Biochemist: One aspartate stands out at this site, hydrogen-bonded to the backbone at the start of a binder helix. It belongs to our target, a bacterial NIF system FeS cluster assembly NifU C-terminal domain-containing protein.

The target sequence is: MSDHENLLQRVEEALDTIRPYLLADAGNVSIIEITDEKVLKIKLLGSCESCPMSIMTLKAGIEQAVKKAVPEIISVEAINITPIDDPNAVLPETLR

The starting minibinder, 66 residues long, is: SAAVAYFRRLLNRLRAMKGPPGQGNIAFTALFVDQLADEEKSPRIRRQLRDIARELRELRRAKANQ

Predicted complex (target, then binder):
Amino acid sequence: MSDHENLLQRVEEALDTIRPYLLADAGNVSIIEITDEKVLKIKLLGSCESCPMSIMTLKAGIEQAVKKAVPEIISVEAINITPIDDPNAVLPETLR
Amino acid sequence: SAAVAYFRRLLNRLRAMKGPPGQGNIAFTALFVDQLADEEKSPRIRRQLRDIARELRELRRAKANQ
Repeated sequence: MSDHENLLQRVEEALDTIRPYLLADAGNVSIIEITDEKVLKIKLLGSCESCPMSIMTLKAGIEQAVKKAVPEIISVEAINITPIDDPNAVLPETLR
Repeated sequence: SAAVAYFRRLLNRLRAMKGPPGQGNIAFTALFVDQLADEEKSPRIRRQLRDIARELRELRRAKANQ
């Protein structure tokens, strides 16, 4: 098994621990890619789109869970989240 | 603490929602806040984070029971 395949498998396993929470809201998550720089790009699927503040918090929580399980991953980017121009939506420094 | 303030604001918004809140999203948020508390070195801030996580779970239960 290549290092890249091993990394993908471990990330998928970490995401599987999160999926029950997403499925409860008719949502899901898929891996788009892991870059050479070890940035995990994901796509959030389903109807959680109606909660923009929760989506930003959800992405931060996914990142924490992935980095804990797979320390090689340096950050998580969700390709289908639009940042809100709302001061209350801005994540504090401690969540980055 | 900025994290405490952020999650307090989030909790207040979820309490004010007229429609059903995302049950999975609330549950995952509570888990995330507990994980932040696990790494928090300040006993006071850690307790505040634990309180927020507990209140999130109570809100989820209250909404589920209608």

How should I read the candidates?

Structural biologist: All the structures and binding outcomes are computer predictions, not measurements. Every swap is in the binder, and each candidate is built on and compared with the incumbent, the best design so far.

Biochemist: Take arginine 13 to histidine with glutamine 35 to methionine. Arg13, in helix 1, rests on target Asn88, while Gln35, in helix 2, grazes target Gln64.

Structural biologist: The pair is expected to enhance affinity greatly and becomes the incumbent. His13 meets target Cys51, Met35 settles against target Gln64, and binder Tyr6 gains a hydrogen bond to the backbone of target Met53. Closer packing probably helps, though neither swap can be credited alone.

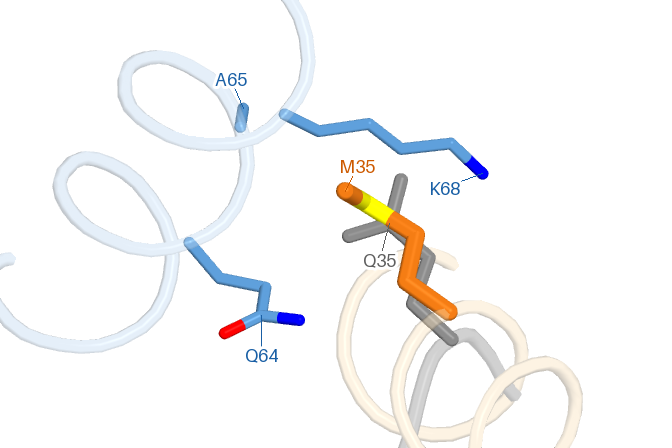
Glutamine 35 to methionine, old side chain gray and new orange, with target Gln64, Ala65 and Lys68 in blue. Each close-up shows one of several predicted models, with close polar atoms joined by dashes; the text counts only contacts that most of the models share.

Biochemist: What about phenylalanine 28 to leucine with leucine 31 to isoleucine? On helix 2, Phe28 sits among target Ile18, Tyr21, Leu58, Gly61 and Ile62, and Leu31 leans on that tyrosine.

Structural biologist: These are expected to reduce affinity sharply. Ile31 keeps its partner, but Leu28 misses target Gly61 and Ile62, suggesting an underfilled hydrophobic pocket.

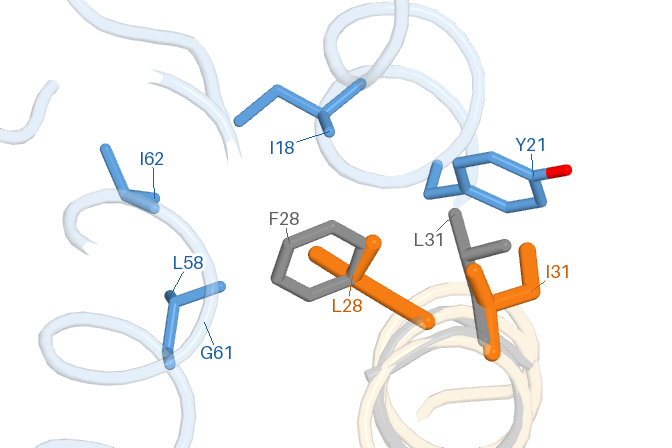
Phenylalanine 28 to leucine and leucine 31 to isoleucine, with target Ile18, Tyr21, Leu58, Gly61 and Ile62.

Biochemist: And phenylalanine 32 to aspartate? That helix 2 ring covers target Thr57, Ala60, Gly61 and Gln64.

Structural biologist: A large reduction in affinity is expected. No reliable bound arrangement emerges, so the new contacts are unknown. Burying a charge against this mostly nonpolar patch is probably costly.

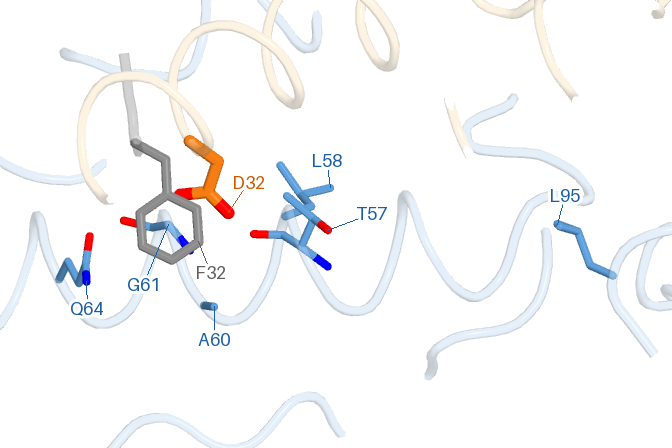
Phenylalanine 32 to aspartate, with target Thr57, Ala60, Gly61 and Gln64.

Biochemist: Consider leucine 10 to isoleucine with phenylalanine 28 to methionine. Leu10, on helix 1, contacts target Met53 and Thr57, and Phe28 occupies its pocket.

Structural biologist: This candidate is expected to reduce affinity greatly, and its placement on the target is uncertain. Both swaps keep hydrophobic character, so shape may be what matters, at either position or both.

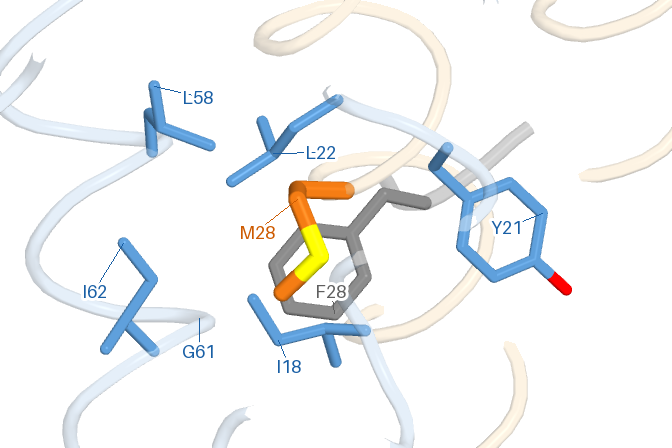
Phenylalanine 28 to methionine, with target Ile18, Tyr21, Leu58 and Ile62.

Biochemist: How does glutamine 23 to leucine fare? Gln23, at the start of helix 2, hydrogen-bonds through its backbone to the target's aspartate, Asp25.

Structural biologist: It is expected to enhance affinity, so Leu23 joins His13 and Met35 in the incumbent. The backbone bond persists and nothing new appears, so the contacts don't explain the gain.

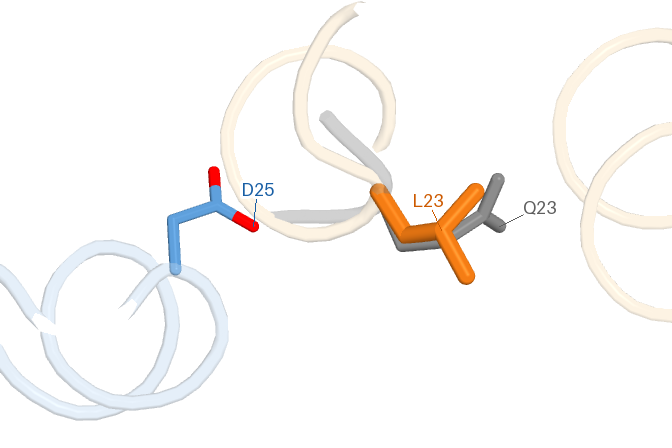
Glutamine 23 to leucine, with target Asp25.

Biochemist: What of arginine 9 to serine with phenylalanine 32 to methionine? Arg9, on helix 1, lies against target Met53, and Phe32 covers the patch around target Gly61.

Structural biologist: Expect much reduced affinity. Ser9 has no lasting contact, Met32 keeps only target Gly61, and binder Tyr6 loses its bond to target Met53 and its packing against Thr57. Thinner coverage by both helices is a plausible cause.

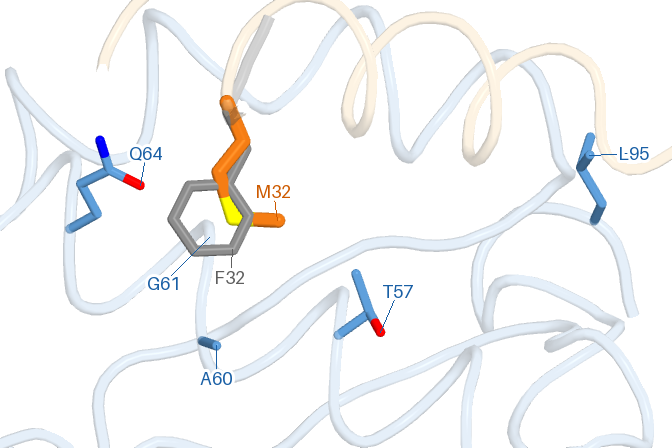
Phenylalanine 32 to methionine, with target Thr57, Ala60, Gly61 and Gln64.

Biochemist: Next is leucine 10 to glutamate with methionine 17 to leucine. Leu10 touches target Met53 and Thr57, while Met17, in the loop, has no regular partner.

Structural biologist: Together they are expected to reduce affinity steeply. Glu10 only brushes target Ser54 and Thr57, and Leu17 stays unengaged. Target Met53 also loses its bond to binder Tyr6 and its contact with binder Arg9. The likelier culprit is the charge placed in a nonpolar cluster.

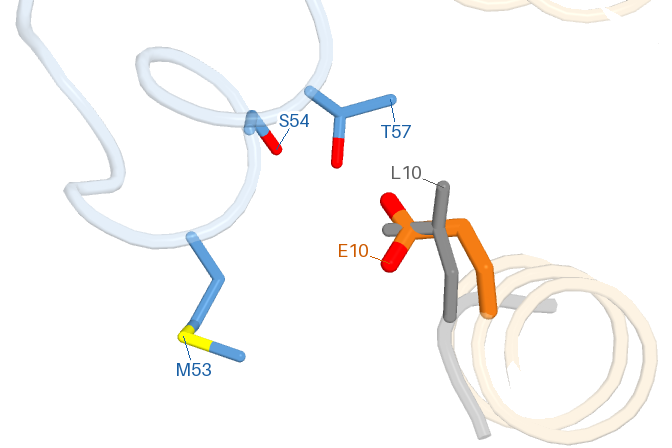
Leucine 10 to glutamate, with target Met53, Ser54 and Thr57.

Biochemist: And alanine 3 to serine with arginine 9 to phenylalanine? Ala3, early in helix 1, skims target Thr94, and Arg9 rests on target Met53.

Structural biologist: Expected affinity is about the same, so the incumbent stays. Phe9 keeps target Met53 and adds Asn88 and Ala89, while Ser3 grazes target Pro92, Thr94 and Leu95. Binder Tyr6 loses its bond to target Met53, so gains and losses may cancel.

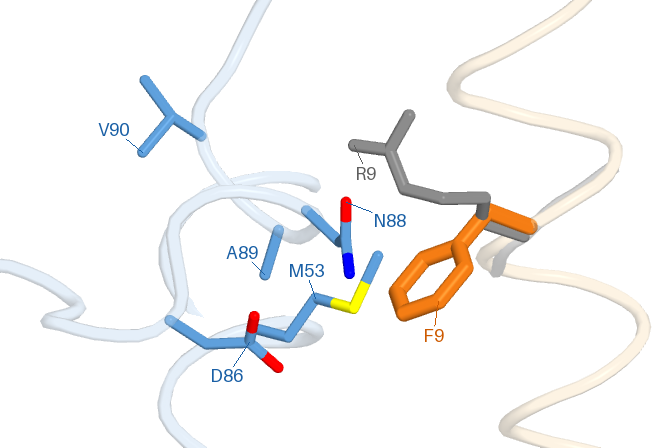
Arginine 9 to phenylalanine, with target Met53, Asn88 and Ala89.

Biochemist: What does histidine 13 to glutamine do? The ring sits against target Cys51.

Structural biologist: That swap is expected to reduce affinity. Gln13 leaves the cysteine and scarcely reaches target Asn88. Binder Leu14 and Met17 pick up target Pro52, but binder Tyr6 and Arg9 let go of target Met53. Histidine may help seat helix 1.

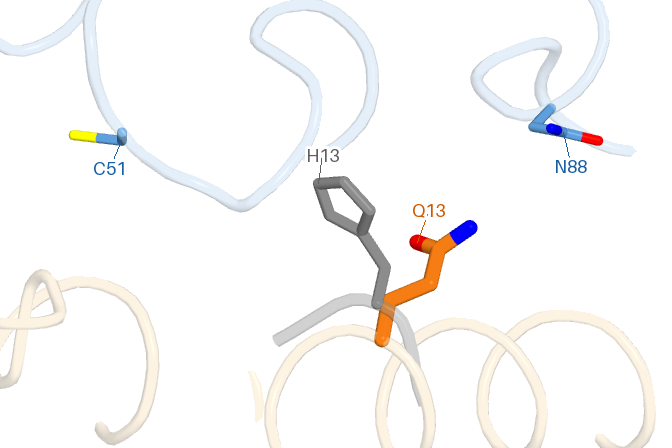
Histidine 13 to glutamine, with target Cys51 and Asn88.

Biochemist: Take alanine 2 to valine with glycine 24 to valine. Ala2 lightly touches target Pro92, and the Gly24 backbone bonds to target Asp25.

Structural biologist: Affinity is expected to be greatly reduced. Val2 contacts the proline more fully, but Val24 merely skims target Asp25, Ser47 and Ser54. Binder positions 23 to 25 lose their backbone bonds to the aspartate, which bonds to binder Ala27 instead. A side chain at 24 probably crowds this close approach.

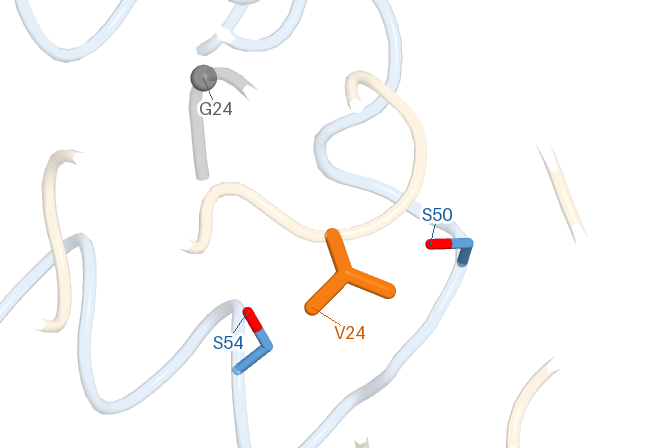
Glycine 24 to valine, with the old binder overlaid on the new pose, beside target Ser50 and Ser54.

Biochemist: How about tyrosine 6 to phenylalanine with phenylalanine 7 to isoleucine? Tyr6 hydrogen-bonds to target Thr57 and the Met53 backbone, and lies against target Leu91, Pro92 and Leu95. Phe7 shares that last leucine.

Structural biologist: The pair is expected to reduce affinity. Phe6 retains much of the packing but has no hydroxyl for hydrogen bonding, and Ile7 hardly reaches target Leu95. Either loss could be responsible.

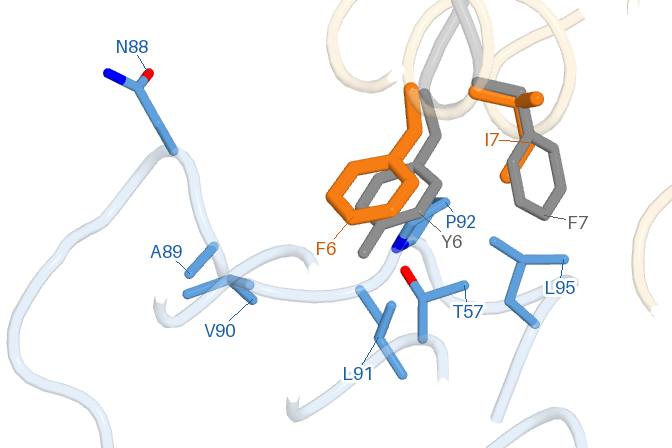
Tyrosine 6 to phenylalanine and phenylalanine 7 to isoleucine, with target Thr57, Leu91, Pro92 and Leu95.

Biochemist: And phenylalanine 32 to leucine, where the ring spans target Thr57, Ala60, Gly61 and Gln64?

Structural biologist: This is expected to leave affinity essentially unchanged, and the incumbent keeps Phe32. Leu32 gives up target Thr57, holds the rest and adds Leu95, while binder Thr29 takes over the threonine contact. This patch apparently accepts a bulky hydrophobic residue without a ring.

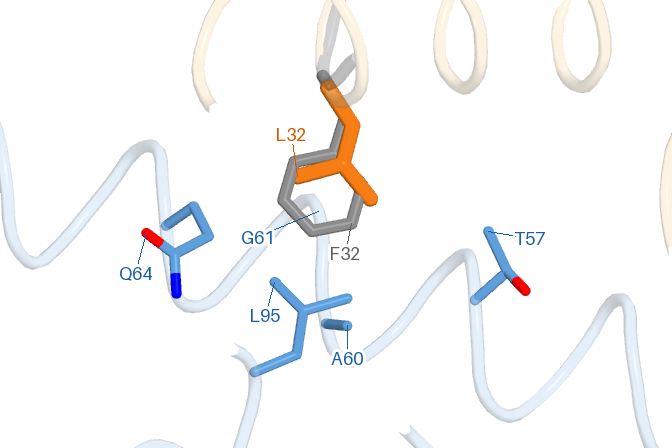
Phenylalanine 32 to leucine, with target Thr57, Ala60, Gly61, Gln64 and Leu95.

Biochemist: Consider leucine 23 to isoleucine with methionine 35 to leucine. The Leu23 backbone bonds to target Asp25, and Met35 lies along target Gln64 and Ala65.

Structural biologist: Reduced affinity is expected. Ile23 preserves the bond, whereas Leu35 only brushes target Gln64 and Lys68. Methionine's longer reach may matter, though a cost at position 23 can't be excluded.

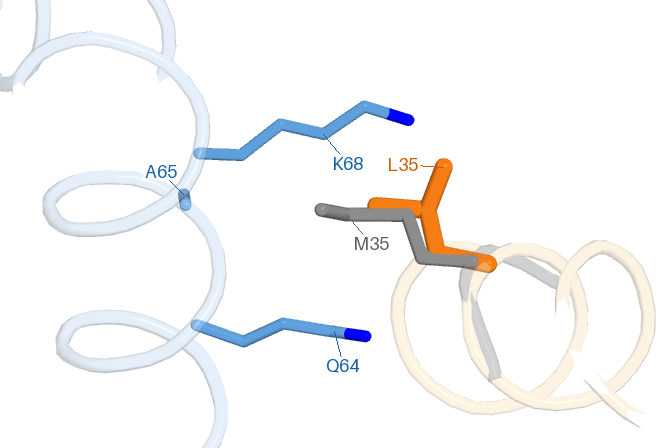
Methionine 35 to leucine, with target Gln64, Ala65 and Lys68.

Biochemist: What about arginine 9 to alanine with phenylalanine 28 to tryptophan? Arg9 touches target Met53, and Phe28 reaches target Ile62 in the pocket.

Structural biologist: They are expected to reduce affinity substantially. Ala9 nearly loses the methionine, and Trp28 keeps target Ile18, Tyr21, Leu58 and Gly61 but misses Ile62. The larger ring may fit poorly, although its effect isn't isolated.

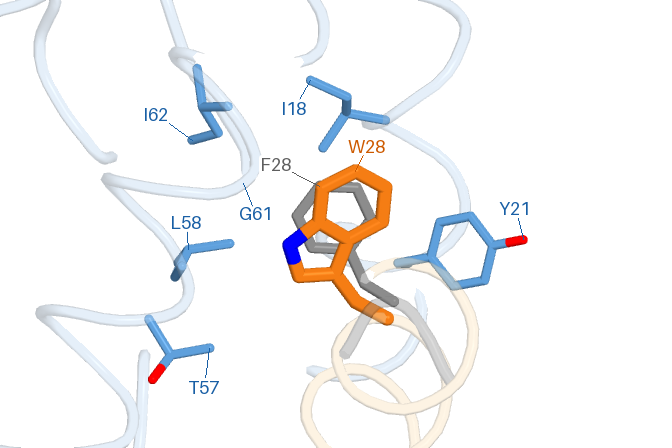
Phenylalanine 28 to tryptophan, with target Ile18, Tyr21, Leu58, Gly61 and Ile62.

Biochemist: Then glycine 24 to glutamate with phenylalanine 32 to methionine? Gly24 bonds to target Asp25, and Phe32 lies over target Ala60 and Gly61.

Structural biologist: The expected reduction in affinity is large, with no dependable pose to inspect. Glutamate could crowd and repel the aspartate, but Met32 also appears in an earlier poor candidate and may contribute.

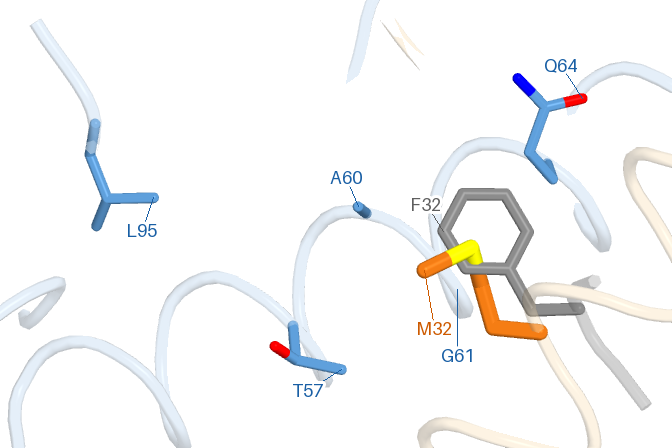
Phenylalanine 32 to methionine, with target Thr57, Ala60, Gly61, Gln64 and Leu95.

Biochemist: And arginine 9 to glutamate with phenylalanine 28 to tyrosine? Again, the old residues contact target Met53 and the pocket containing target Ile62.

Structural biologist: This combination is expected to reduce affinity sharply. Glu9 still touches the methionine. Tyr28 hydrogen-bonds to the backbone of target Gly61 but loses Ile62, and binder Tyr6 and Leu10 come away from target Thr57. Accommodating the hydroxyl may displace the binder, though the charge reversal could also matter.

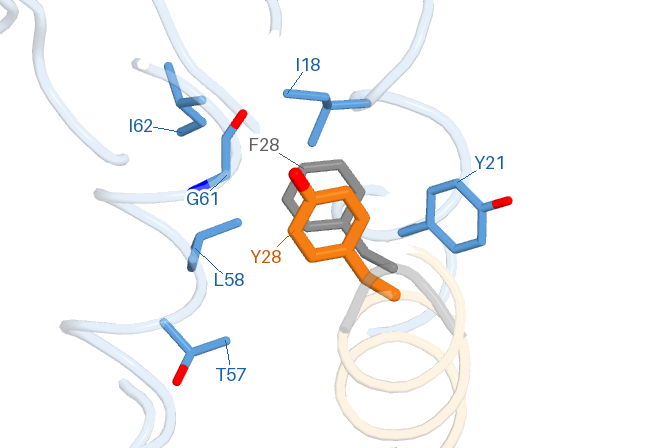
Phenylalanine 28 to tyrosine, with target Tyr21, Thr57, Gly61 and Ile62.

Biochemist: Take alanine 2 to serine with asparagine 25 to phenylalanine. Ala2 grazes target Pro92, and Asn25, on helix 2, bonds through its backbone to target Asp25.

Structural biologist: These swaps are expected to enhance affinity, and both enter the incumbent. Ser2 only skims target Pro92 and Thr94. Phe25 keeps the backbone bond and lays its ring against target Ser54, Thr57 and Leu58. That newly covered surface is the likelier source of the gain.

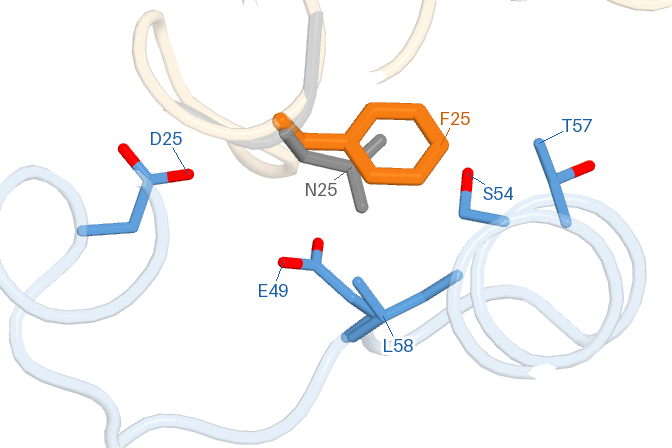
Asparagine 25 to phenylalanine, with target Asp25, Ser54, Thr57 and Leu58.

Biochemist: What happens with phenylalanine 25 to alanine, given those ring contacts with target Ser54, Thr57 and Leu58?

Structural biologist: It is expected to reduce affinity, so Phe25 stays. Ala25 retains the backbone bond but contacts target Pro52 and Met53 instead, and binder Tyr6 loses hold of that methionine. Since Ser2 is unchanged, this supports a contribution from the ring itself.

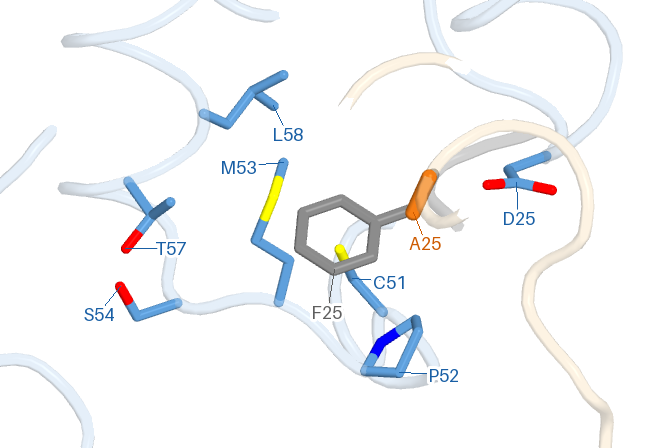
Phenylalanine 25 to alanine, with target Asp25, Pro52, Met53, Ser54, Thr57 and Leu58.

Biochemist: Which design comes out best overall?

Structural biologist: The one carrying Ser2, His13, Leu23, Phe25 and Met35. Its interface is confidently predicted, and its swaps together are expected to enhance affinity greatly over the start.

Its sequence is: SSAVAYFRRLLNHLRAMKGPPGLGFIAFTALFVDMLADEEKSPRIRRQLRDIARELRELRRAKANQ

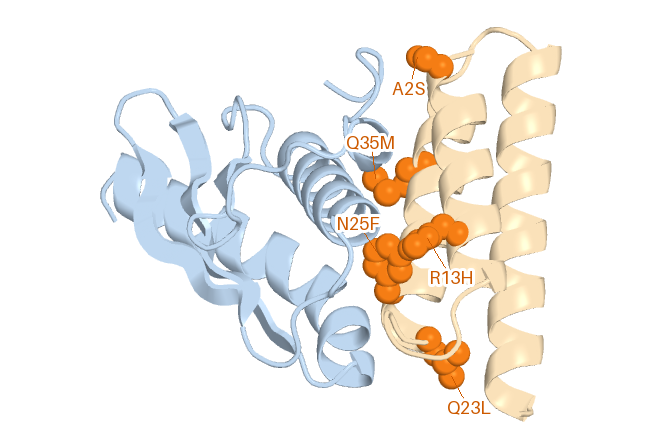
The final complex, target pale blue and binder pale orange, with side chains that differ from the start as orange spheres.

Biochemist: So what does this target want from a binder?

Structural biologist: The predictions favor a helix 2 whose backbone at positions 23 to 25 bonds to target Asp25, with leucine at 23, glycine at 24 and phenylalanine at 25. They favor binder Phe28 in the hydrophobic pocket, phenylalanine or leucine at 32, and methionine at 35 reaching target Gln64. On helix 1, they favor Tyr6 with its hydroxyl, Phe7 against target Leu95, Leu10 against target Met53, and His13 beside target Cys51.

They disfavor acidic residues at binder positions 10 and 32, and added bulk at 24. Every candidate replacing Phe28 has far lower predicted affinity, though each carries a second swap. Hydrophobic character alone seems insufficient here: the predictions favor side chains shaped to each patch.